# Designing a minibinder against CoaTx-II

The target is CoaTx-II, a basic phospholipase A2. Its binding site combines exposed hydrophobic side chains with positively charged residues, spread over helices and loops.

Target sequence: SLVELGKMILQETGKNAIPSYGFYGCNCGWGGRGKPKDATDRCCFVHKCCYKKLTDCDPKTDIYSYSWKNKTIICDVNNPCLKEMCECDKAVAICLRENLDTYNKKYRIYPKFLCKKPDTC

Starting binder, 75 residues: MNQDQKNIVDLLIELSDLFQEDGFISKAKADKAKRKLRKLRRNPNGTLKQGFKIVYEAVKDTPLAQQVMGFVRAV

The binder's first helix lies across target I18, P19 and F23 and reaches R108 and I109. Its fourth helix meets target F23, W30 and K112. Each design below is made from, and compared with, the baseline, meaning the best design so far. All structures and binding effects here are computed, and none has been measured experimentally.

## Q67->D + F71->W

Q67->D + F71->W is predicted to be deleterious. In the baseline, both binder residues touch target F23, with Q67 also reaching K112 and F71 reaching W30. The variant cannot be placed reliably, so contacts do not reveal which replacement is responsible.

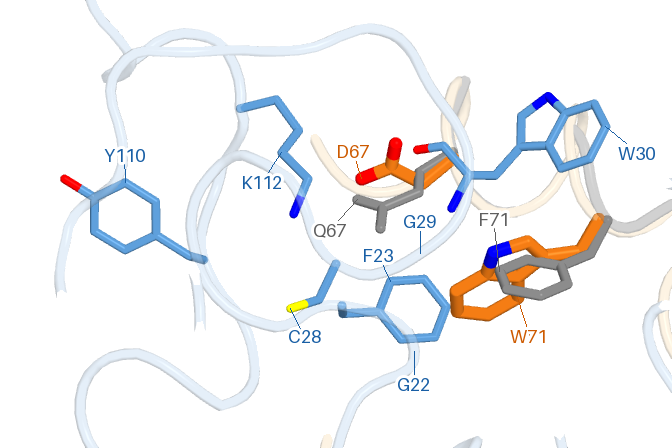
Q67->D + F71->W overlaid on the baseline pose, with old side chains gray, new ones orange and target residues, including F23, W30 and K112, blue. These views use one predicted model apiece and draw its polar contacts as dashes; the discussion ignores those that don't recur across predictions.

## L15->M + F52->W

With L15->M + F52->W, predicted affinity increases greatly. Binder L15 meets only target F23, whereas flexible methionine also reaches I18, P19 and I109. In helix 3, the larger tryptophan rests against target I18, which phenylalanine only grazed. Fuller hydrophobic packing may explain the gain, though neither replacement is tested alone. Both enter the baseline.

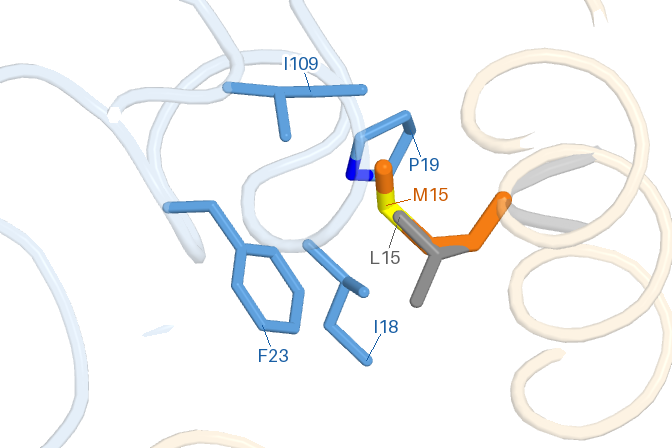
L15->M beside target I18, P19, F23 and I109.

## M15->F + F19->V + P63->V

Predicted binding is sharply reduced by M15->F + F19->V + P63->V. Binder M15 and F19 share target F23 and I109, while the loop residue P63 touches target F113. Reshaping this hydrophobic surface may spoil the fit, but no dependable pose emerges to show how.

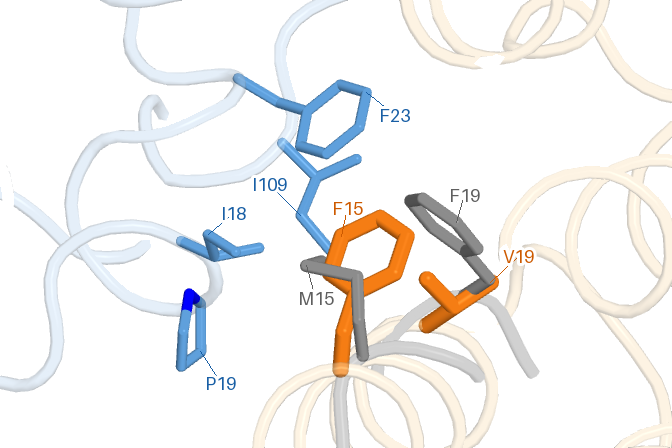
M15->F + F19->V near target I18, P19, F23 and I109.

## L11->M + L18->I + F24->V

Predicted affinity decreases with L11->M + L18->I + F24->V. On helix 1, M11 adds target I18 and I18 of the binder adds target I109, while polar contacts form nearby. However, the small loop valine loses target P111 and scarcely reaches I109, which binder M15 also leaves. These losses may outweigh the gains.

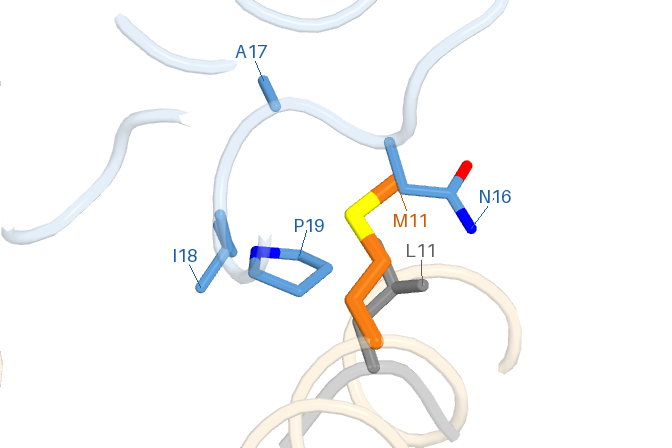
L11->M beside target N16, A17, I18 and P19.

## E21->K + G70->D

E21->K + G70->D is predicted to be strongly deleterious. Binder E21 sits at the edge of target R108, and G70 at the edge of target W30. Lysine could repel the arginine, although the variant's placement is too uncertain to confirm this.

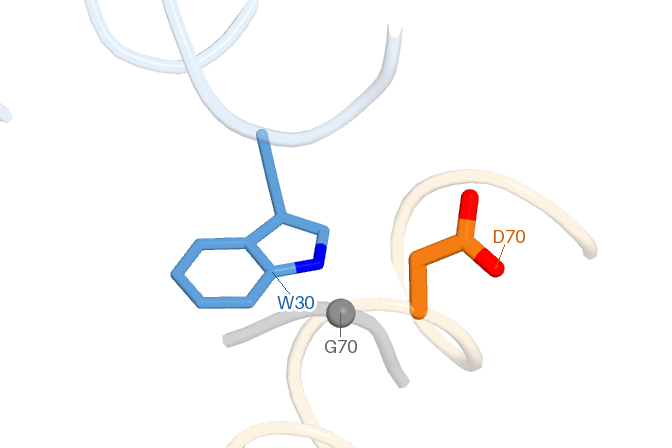
G70->D near target W30.

## L11->E

L11->E greatly improves predicted binding. Glutamate keeps leucine's contacts with target N16 and P19, adds I18, and hydrogen-bonds to the backbone of A17 and I18. Along the same helix, binder D4 gains a salt bridge to target K7, and binder E14 a hydrogen bond to target N16. Accepting backbone hydrogen bonds, which leucine's side chain cannot do, probably anchors the helix. This design becomes the baseline.

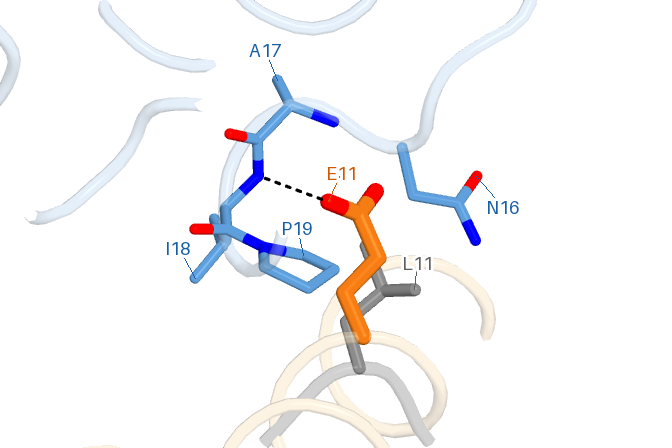
L11->E beside target N16, A17, I18 and P19.

## S16->A + G70->D

S16->A + G70->D is predicted to be neutral. Binder position 16 has no lasting target contact with either side chain. On helix 4, D70 meets target W30 and G31, and Q67 gains hydrogen bonds to the target backbone. These additions bring no evident advantage, and the baseline stays.

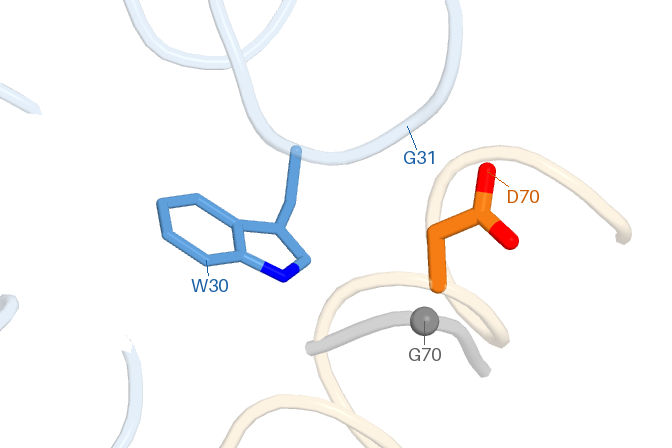
G70->D beside target W30 and G31.

## G70->D

G70->D alone leaves predicted binding unchanged and is not kept. Aspartate again makes fuller contact with target W30 than glycine does. This tolerance points toward E21->K as the cause of the earlier loss, though that comparison used a different baseline.

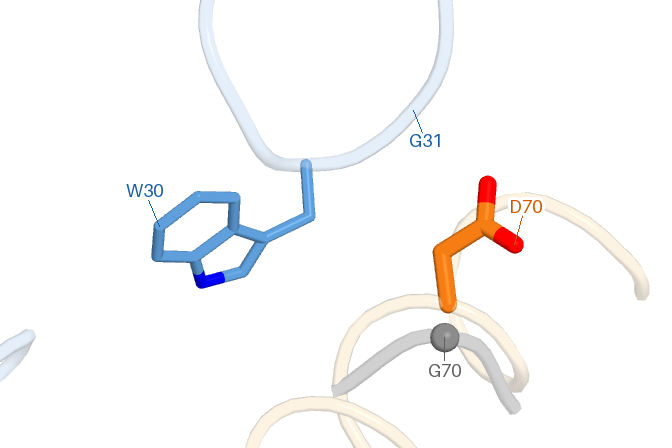
G70->D with target W30 and G31.

## N7->D + E11->Q + M15->L

Predicted affinity increases with N7->D + E11->Q + M15->L. Glutamine preserves the hydrogen bonds to target A17 and I18, so they need no negative charge. Binder position 7 makes no steady contact, and L15 retreats to target F23 alone. Meanwhile, binder Q67 bonds to the backbone of target Y110 and K112. The contacts do not single out a cause, and all three replacements are carried forward.

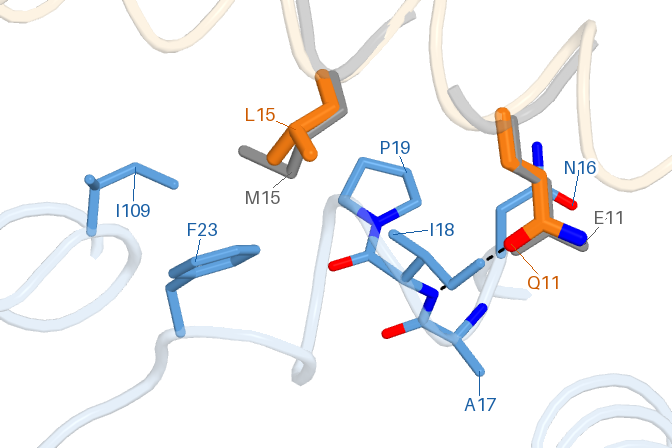
E11->Q + M15->L near target A17, I18, P19, F23 and I109.

## L18->D

The predicted effect of L18->D is neutral. Aspartate gives up leucine's contact with target P19 but forms a salt bridge to R108. The exchange appears roughly even, and the baseline retains leucine.

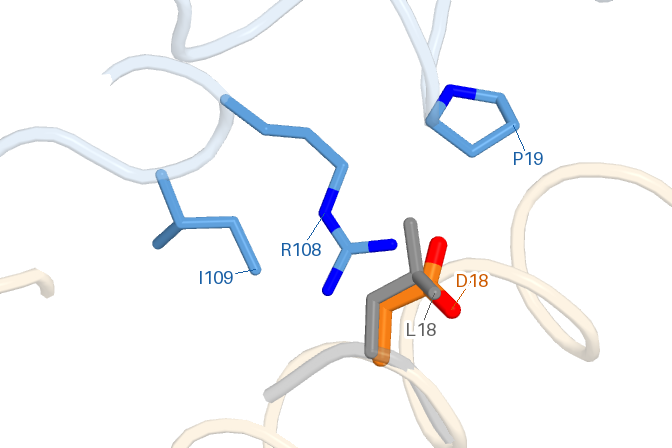
L18->D near target P19, R108 and I109.

## F19->I + F71->V

Predicted binding is unchanged by F19->I + F71->V. Binder I19 keeps target I109 but loses F23, while binder V71 keeps target F23 and W30 but loses G22 and G29. Contacts elsewhere are both gained and lost. Smaller hydrophobic residues seem adequate here, but they are not adopted.

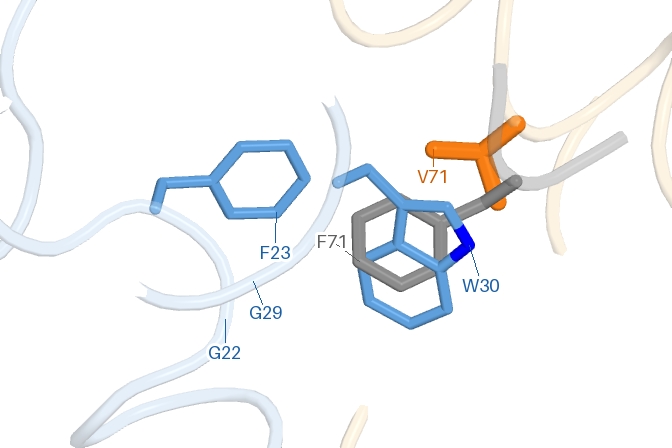
F71->V near target G22, F23, G29 and W30.

## D4->N + F19->P + L64->R

With D4->N + F19->P + L64->R, predicted affinity decreases steeply. There is no trustworthy pose, but each replacement is suspect. Asparagine removes the charge paired with target K7, proline may distort helix 1 beside target F23, and arginine puts a charge where leucine met the target's hydrophobic I109.

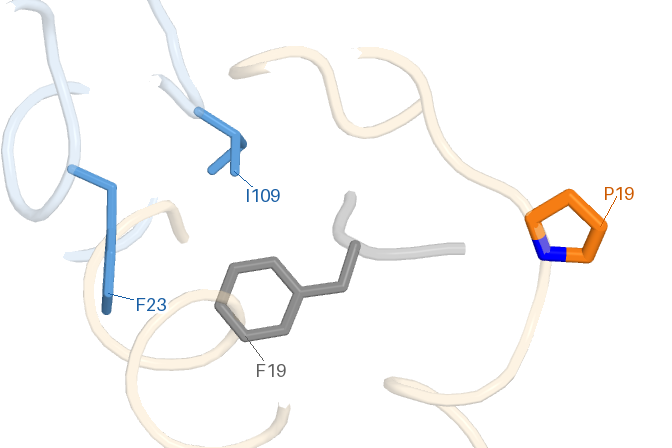
F19->P overlaid on the baseline pose, near target F23 and I109.

## Q11->Y

Q11->Y markedly reduces predicted binding. Tyrosine still touches target N16, I18 and P19, but the backbone hydrogen bonds disappear, as does the salt bridge from binder D4 to target K7. As with leucine, covering this patch seems to be worth less than bonding to it.

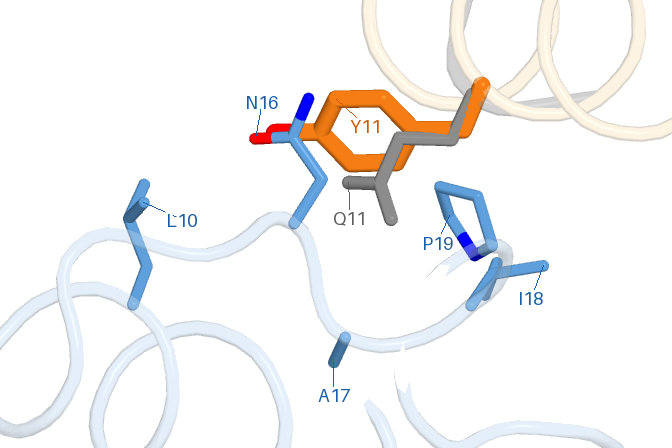
Q11->Y beside target N16, A17, I18 and P19.

## F24->Y + L64->I

F24->Y + L64->I is neutral in the prediction. Tyrosine preserves the ring's contacts with target I109 and P111 and adds a hydrogen bond to the I109 backbone. Isoleucine, like leucine, rests on that same residue. These conservative replacements seem to do much the same job, and the baseline stands.

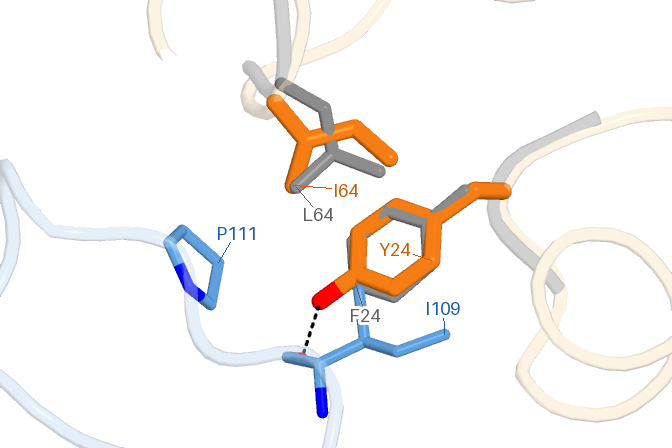
F24->Y + L64->I beside target I109 and P111.

## L18->W + D22->E + F71->W

A large decrease in predicted affinity follows L18->W + D22->E + F71->W. Binder W18 adds target S20, binder E22 keeps the salt bridge to target R108 and adds I109, and binder W71 loses target G22. The tryptophans may be too bulky, but these modest contact changes do not explain so large a loss.

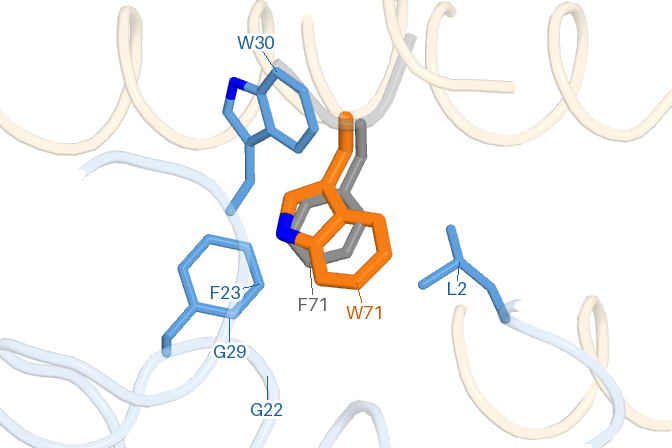
F71->W near target L2, G22, F23, G29 and W30.

## Q67->Y + G70->I

Q67->Y + G70->I is predicted to be highly deleterious. Isoleucine settles against target W30, but tyrosine loses glutamine's hydrogen bonds to the backbone of target Y110 and K112. Binder F24 and P63 also lose target P111 and F113, respectively. A loosened hold on this target loop is a plausible cause, although the replacements are not tested separately.

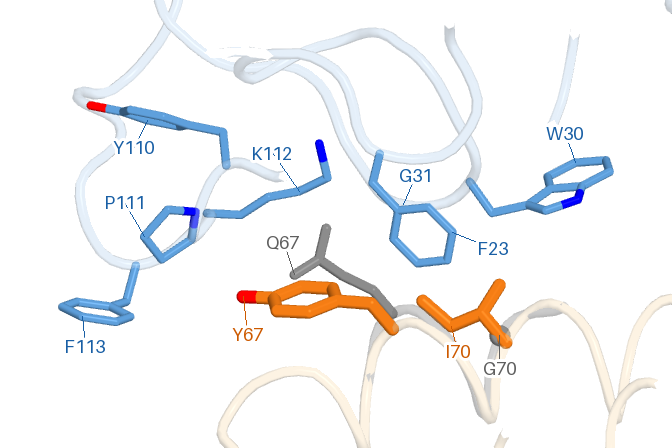
Q67->Y + G70->I near target F23, W30, Y110 and K112.

## The resulting binder

The best design comes from N7->D + E11->Q + M15->L. Relative to the start it carries N7->D + L11->Q + F52->W, and its predicted binding is greatly improved.

Final sequence: MNQDQKDIVDQLIELSDLFQEDGFISKAKADKAKRKLRKLRRNPNGTLKQGWKIVYEAVKDTPLAQQVMGFVRAV

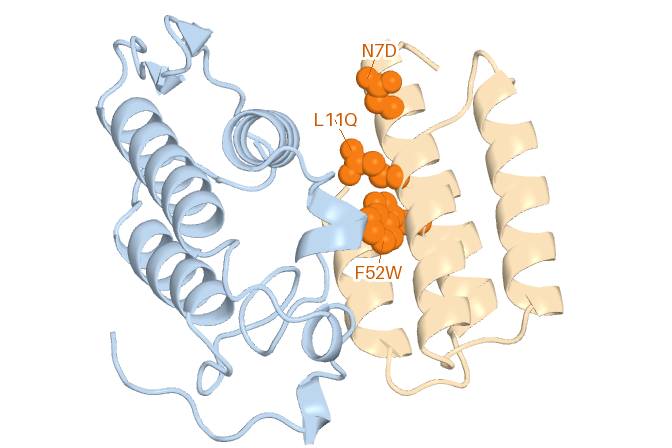
The final complex, with the target pale blue, the binder pale orange and side chains that differ from the start as orange spheres.

## What this target wants

The predictions favor a hydrophobic center flanked by hydrogen bonds to the target backbone. The clearest preference is for glutamine or glutamate at binder position 11, facing target A17 and I18. Binder Q67 appears to serve a similar role at target Y110 and K112, though it is never replaced alone.

At the center, the models favor leucine or methionine at binder position 15, tryptophan at 52, and hydrophobic residues at 19, 64 and 71, together covering target I18, F23, W30 and I109. An aromatic ring suits binder position 24. At the rim, acidic binder residues D4, E21 and D22 complement target K7 and R108, and positions 18 and 70 tolerate aspartate.

The predictions argue against tyrosine at binder position 11. Less certainly, because the evidence comes from combined replacements, they disfavor losing Q67, tryptophan at 71, proline within helix 1, and positive charge at 21 or 64.